# Changes to a nanobody against a Campylobacter BspA family protein

The target was a BspA family leucine-rich repeat surface protein from an unclassified Campylobacter, possibly a single domain of it.

Target sequence: MNTWDTGNVHDMSAMFYDCYSLNKKILFDTKNVKTMRNMFVDCRSFNQKLSFNTKNVEDFSGMFSGCKSLNQTFDFDMSSAKK

Starting nanobody, numbered sequentially along the chain: QVQLVESGGGLVQAGGSLRLSCGASGTGFTVHVMGWYRQASGKQRELVASISKGGLTVYADSVKGRFTISRDNAKNTVYLQMNSLKPEDTAVYYCKAVTLRDNRFSSYWGQGTQVTVSS

Computed backbone of the complex, before any changes:
Amino acid sequence: MNTWDTGNVHDMSAMFYDCYSLNKKILFDTKNVKTMRNMFVDCRSFNQKLSFNTKNVEDFSGMFSGCKSLNQTFDFDMSSAKK
Amino acid sequence: QVQLVESGGGLVQAGGSLRLSCGASGTGFTVHVMGWYRQASGKQRELVASISKGGLTVYADSVKGRFTISRDNAKNTVYLQMNSLKPEDTAVYYCKAVTLRDNRFSSYWGQGTQVTVSS
């Protein structure tokens, strides 16, 4: 899945909410993102590694809820997480 | 209750253009993400393009450079400009909206509009 210039994006919440068949690499520039709340809810086919810069992300709640096919580990920087 | 109404589908020759519209009606919610999906006969429904209220866009690789998604936040309406259409773009196109109400997201689908591209 190709991306637009995302370097100024602060809010990626629910971006792929209920994207049942999504299973492509997501190559976003996430350096300024503050929330990824519910970003991949019910992405039932999703099983790709993500290389997001999460240093500024404050809300991860529900990010992968319902990702039934997901079998990856993520080493996200959680230092700014409030949720 | 959120209702989505698509329009703009039809029959077009290869190389032609169509513009799809989808309006979300109702009160008491914010439309957070809007997008277009398509389902060709015998295939899974796939994401074509989506756009957040903040302007983040994503496109399927097969349509990048040919399709442009945009939205009018005041009207809760999303548009898909489809240029350089190919027979492979033939599908039912569905509007999707992800709404936020009382700090909860929900998703809604339109009934679909047929796009047929003849060679």

All structures and binding outcomes here were predicted computationally, and none was measured experimentally.

## L100I and F105I

Together, L100I and F105I in CDR3 were computed to be strongly unfavorable. In the starting design, F105 lay against the target's S13, A14, Y17, R37 and N38, and its backbone hydrogen-bonded to Y17. Binder L100 only grazed target R37. The mutant could not be placed reliably, leaving no new contacts to inspect, but the loss of the well-connected ring was the likelier cause.

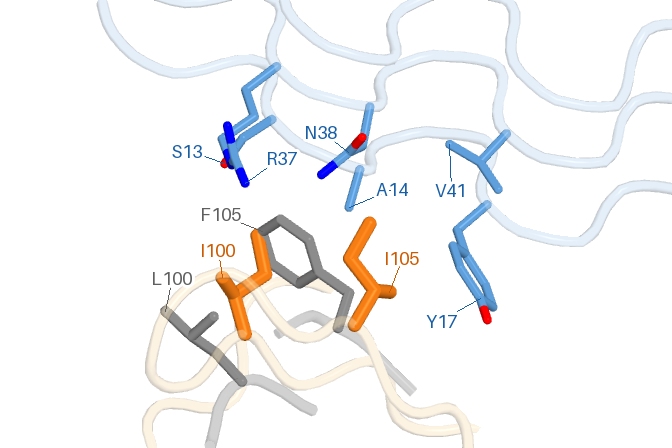
L100I and F105I near target S13, A14, Y17, R37 and N38, with old side chains in gray, new ones in orange and target residues in blue. The close-ups each come from a single predicted structure, whose polar contacts are dashed; a bond that most other predictions lack is treated as absent in the text.

## I51W and F105N

Pairing I51W in CDR2 with F105N was computed to be neutral, and the starting design remained the current lead. Neither side chain at binder position 51 made lasting contact with the target. N105 covered less surface than phenylalanine, but kept the backbone hydrogen bond and side-chain contact with target Y17 and added a hydrogen bond to target N38. That polar interaction may have compensated for the missing ring.

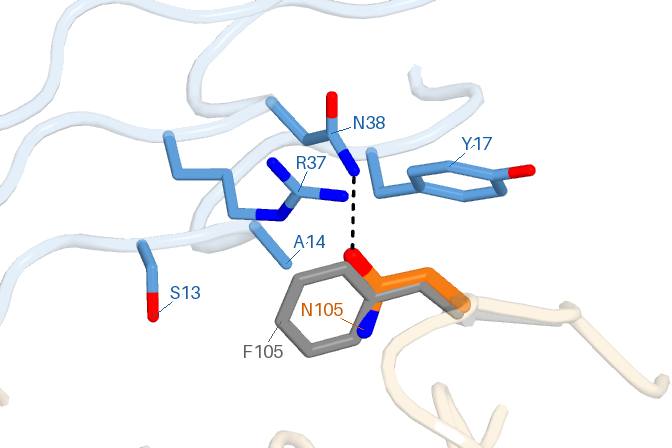
F105N beside target S13, A14, Y17, R37 and N38.

## L56Y

The CDR2 change L56Y came out unfavorable in the computation. Leucine had nestled among the target's T6, V9, M12 and M15, a largely nonpolar patch, whereas the tyrosine mutant had no dependable binding geometry. A hydroxyl may be costly to bury there, though no contacts were available to confirm this.

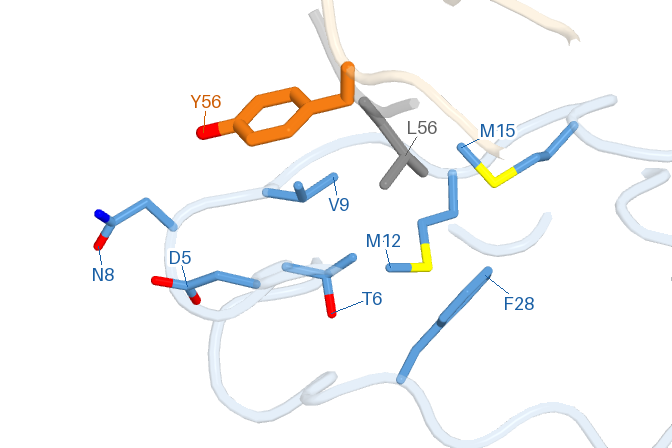
L56Y with target T6, V9, M12, M15 and F28.

## F105I

On its own, F105I was computed to be strongly unfavorable. Again no trustworthy complex emerged, so this change was sufficient for a large predicted loss without L100I. Since asparagine had been tolerated, hydrophobicity was evidently not the main requirement. Phenylalanine and asparagine both end in flat groups, while isoleucine branches close to the backbone and may fit poorly beside target Y17.

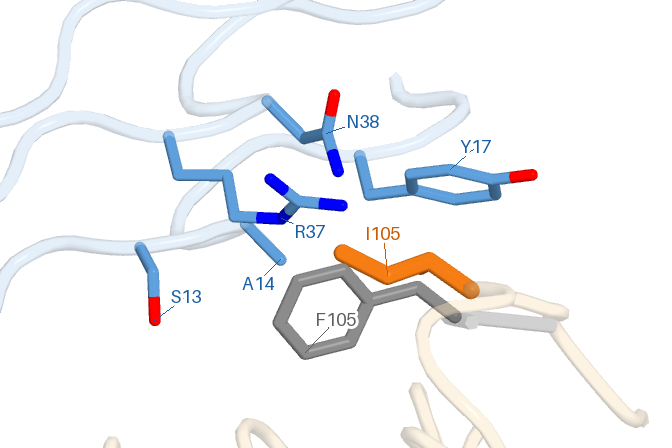
F105I against target S13, A14, Y17, R37 and N38.

## L56W

L56W was computed to be favorable, and this mutant became the current lead. Tryptophan kept leucine's contacts with target T6, V9, M12 and M15 and extended to F28. The broad indole probably filled the nonpolar patch more completely. Given the tyrosine result, ring shape and the placement of polar atoms seemed to matter more than aromaticity itself.

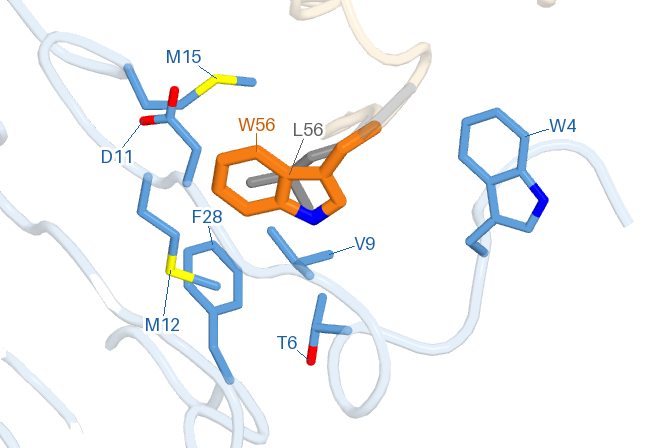
L56W among target T6, V9, D11, M12, M15 and F28.

## S52V and T57S

The computation rated S52V with T57S, both in CDR2, unfavorable. Binder residue 52 brushed target M15 before and after, while residue 57 traded a faint contact with target T3 for one with W4. Larger differences appeared nearby: binder V58 gained target W4 but lost F16, and binder V33 lost target M15. The pair may have shifted the loop and loosened the hydrophobic contacts, although neither change could be singled out.

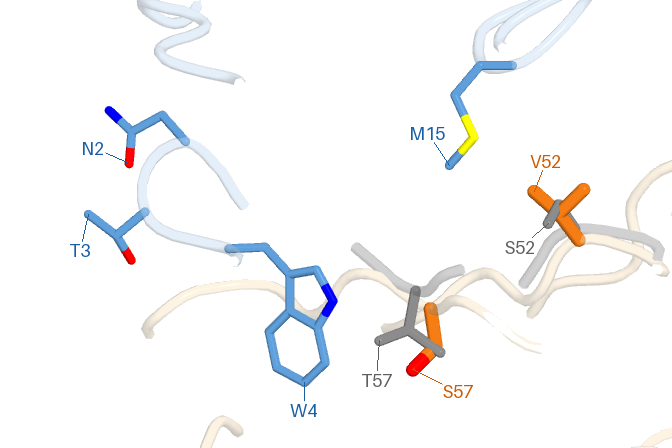
S52V and T57S near target N2, T3, W4 and M15.

## Y59H and L100W

Y59H in CDR2, combined with L100W, was computed to make essentially no difference, so neither was kept. Binder Y59 had no persistent target contact, and histidine only skimmed target M1. W100 remained as marginal to target R37 as leucine had been, and binder N103 lost a hydrogen bond to that arginine. Both positions appeared too peripheral for these side chains to contribute much.

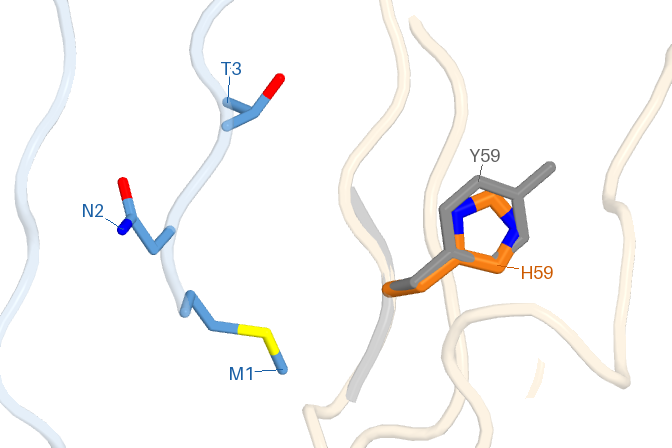
Y59H beside target M1, N2 and T3.

## Y59I

Y59I alone was also neutral by computation and left the current lead in place. Isoleucine made glancing contact with target N2 and W4, while binder S107 no longer rested against target D18. The binder's position 59 looked permissive, as expected at the rim of an interface.

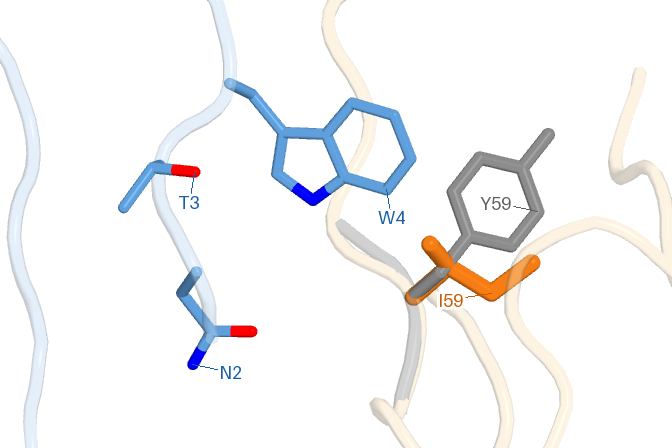
Y59I beside target N2, T3 and W4.

## F105P

For F105P, the computed effect was unfavorable. Proline still touched target Y17 and N38, but gave up S13, A14, R37 and the backbone hydrogen bond to Y17. Binder N103 also lost its hydrogen bonds to target R37, and binder S107 loosened from target D18. New contacts from binder Y59 and K64 to target W4 did not make up for this. Proline lacks a backbone NH and restricts the chain, so it plausibly disturbed the neighboring stretch of CDR3.

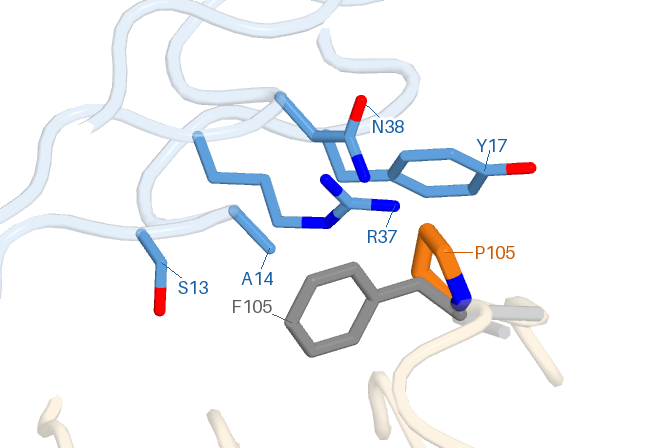
F105P with target S13, A14, Y17, R37 and N38.

## N103D

The CDR3 change N103D was computed to be favorable and joined W56 in the current lead. The backbone hydrogen bond to target R37 persisted, while the side-chain hydrogen bond became a salt bridge. Aspartate is nearly the same shape as asparagine, so it probably supplied a complementary charge without disturbing the loop. In the framework, binder L47 also picked up target C19, and binder K64 met target W4.

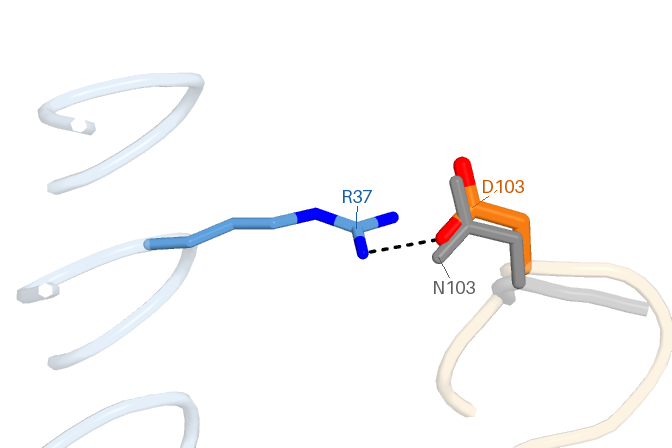
N103D opposite target R37.

## T57F and Y59I

T57F together with Y59I gave a favorable computed result, and both were carried forward. Binder T57 had only grazed target W4, whereas F57 made a backbone hydrogen bond to target T3. Binder Y59, which by this stage lay against target W4 and shared a backbone hydrogen bond with N2, gave way to an isoleucine lightly touching M1 and N2.

The pair may have seated CDR2 better along the target's N-terminal segment. The earlier neutrality of Y59I hinted at a role for F57, but T57F was never tested alone, and the contacts showed no direct job for its ring.

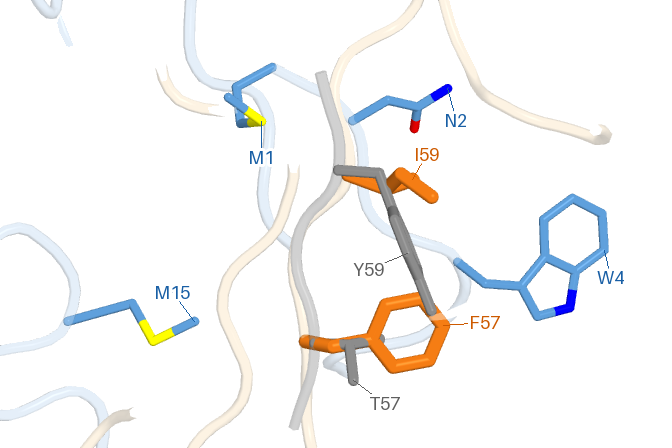
T57F and Y59I near target M1, N2, W4 and M15.

## W56Y and S106D

Making W56Y alongside S106D in CDR3 was computed to be unfavorable. Tyrosine reached the same nonpolar patch on the target, including F28, but lacked the hydrogen bond that W56 made to the target's D11 backbone in the current lead. Binder residue 106 stayed at the fringe of target Y17. Binder F57 and V58 gained contacts with target W4 and T3, respectively, without rescuing the mutant. The lost hydrogen bond was a plausible cause, although D106 may also have been uncomfortable near the target's acidic D18.

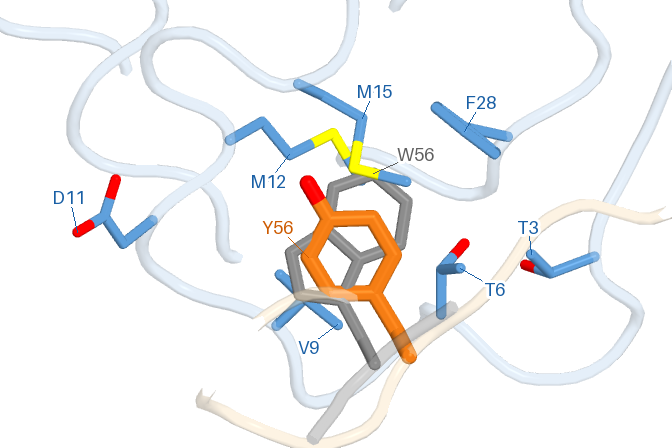
W56Y among target T6, V9, D11, M12, M15 and F28.

## V33W and D103E

A strongly unfavorable computed outcome followed V33W in CDR1 with D103E. W33 kept valine's contact with target M15 and added a hydrogen bond to the target's S13 backbone. E103 retained the backbone bond to target R37 but lost the salt bridge, perhaps because the longer side chain misplaced its charge.

Elsewhere, binder W56 lost its bond to target D11, binder V58 parted from target F16, and binder S107 loosened from target D18. Crowding by the new tryptophan could explain such scattered losses, but the two changes were not separated.

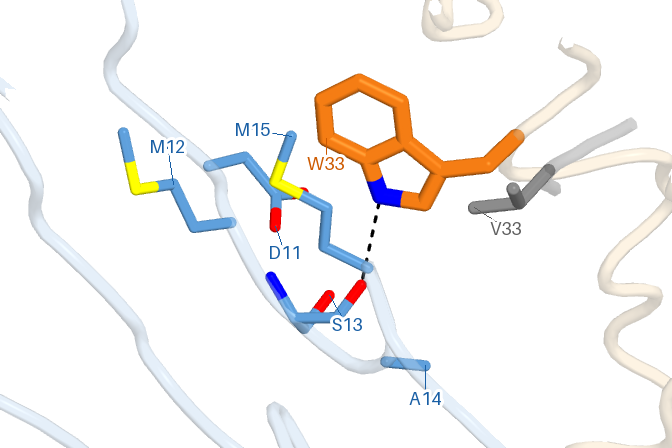
V33W beside target M12, S13, A14 and M15.

## V33Q

V33Q by itself was computed to be strongly unfavorable. Glutamine scarcely engaged target M15, against which valine had sat snugly, and binder V58 again lost target F16. Taken with the tryptophan mutant, this suggested that binder position 33 needs a compact nonpolar side chain, both to meet the methionine and to let the neighboring contacts close.

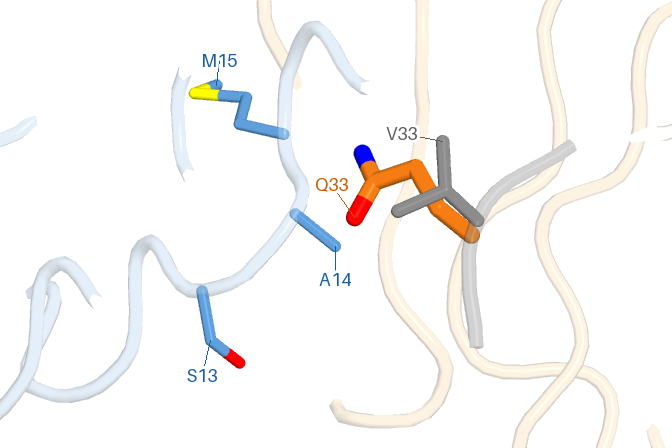
V33Q near target S13, A14 and M15.

## W56L and I59Y

Restoring two starting residues, through W56L and I59Y, was unfavorable according to the computation. Binder Y59 made the same light contacts with target M1 and N2 as isoleucine. L56 covered the target's nonpolar patch, this time including F28, but could not hydrogen-bond to the D11 backbone. Although position 59 may have contributed, the result suggested that tryptophan's advantage lay in its broader surface and indole NH, beyond simply reaching F28.

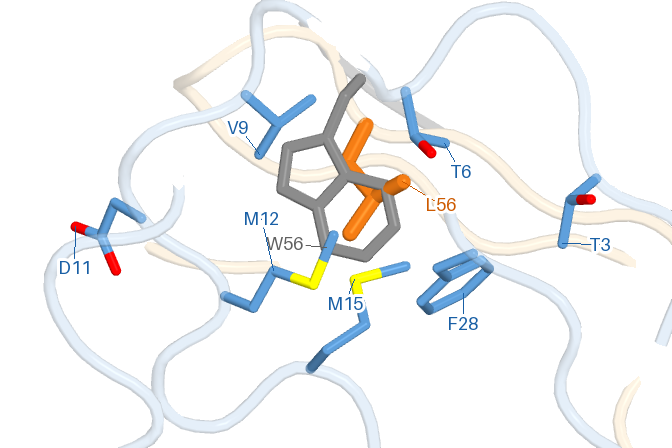
W56L among target T6, V9, D11, M12, M15 and F28.

## V58G

The CDR2 change V58G was computed to be unfavorable. Valine had sat among target M1, M15, F16 and F28, whereas glycine merely brushed W4. Binder L47, W56 and I59 all gained contacts with target W4, but V33, L47 and W56 lost target M15, F16 and T6, respectively. Removing the side chain probably left a gap that this rearrangement could not make good.

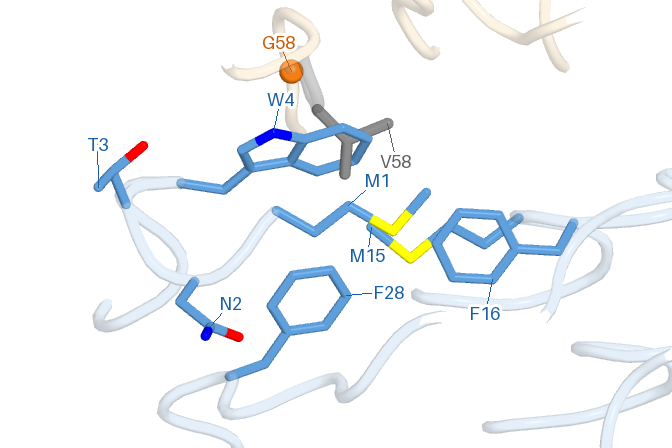
V58G with target M1, W4, M15, F16 and F28.

## The resulting design

The best design carried L56W, T57F, Y59I and N103D. Its predicted binding was far more favorable than that of the starting nanobody, and its interface was modelled with confidence.

Final sequence: QVQLVESGGGLVQAGGSLRLSCGASGTGFTVHVMGWYRQASGKQRELVASISKGGWFVIADSVKGRFTISRDNAKNTVYLQMNSLKPEDTAVYYCKAVTLRDDRFSSYWGQGTQVTVSS

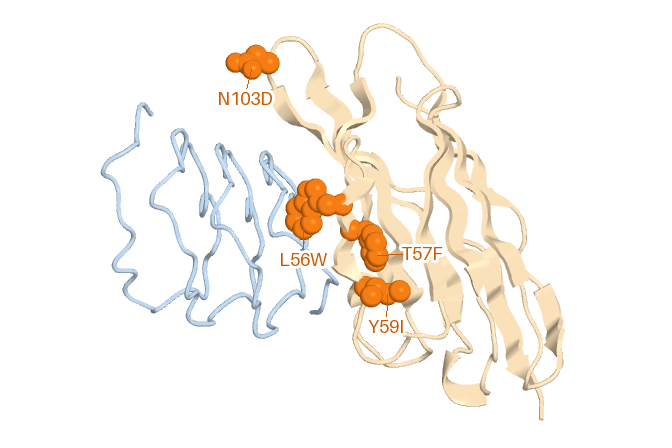
The whole final complex, with the target in pale blue, the binder in pale orange and side chains that differ from the start as orange spheres.

## What this target wants from a binder

The predictions favored close nonpolar packing around target M15, F16 and F28, supplied by compact valines at binder positions 33 and 58 and by tryptophan at 56, which also bonded to the target's D11 backbone. Binder F57 and I59 were favored as a pair along the target's N-terminus.

In CDR3, the predictions favored aspartate at 103 opposite target R37, and a residue at 105 that preserved the backbone bond to target Y17: phenylalanine, or asparagine in the one pair tested. Binder H32, R45, K96 and S107 added hydrogen bonds to target S13, S21, Y17 and D18, but were never varied. Binder positions 51, 59 and 100 appeared more tolerant.

The predictions argued against isoleucine or proline at binder position 105, tyrosine at 56, glycine at 58, and glutamine at 33. Tryptophan at 33 and glutamate at 103 were disfavored together.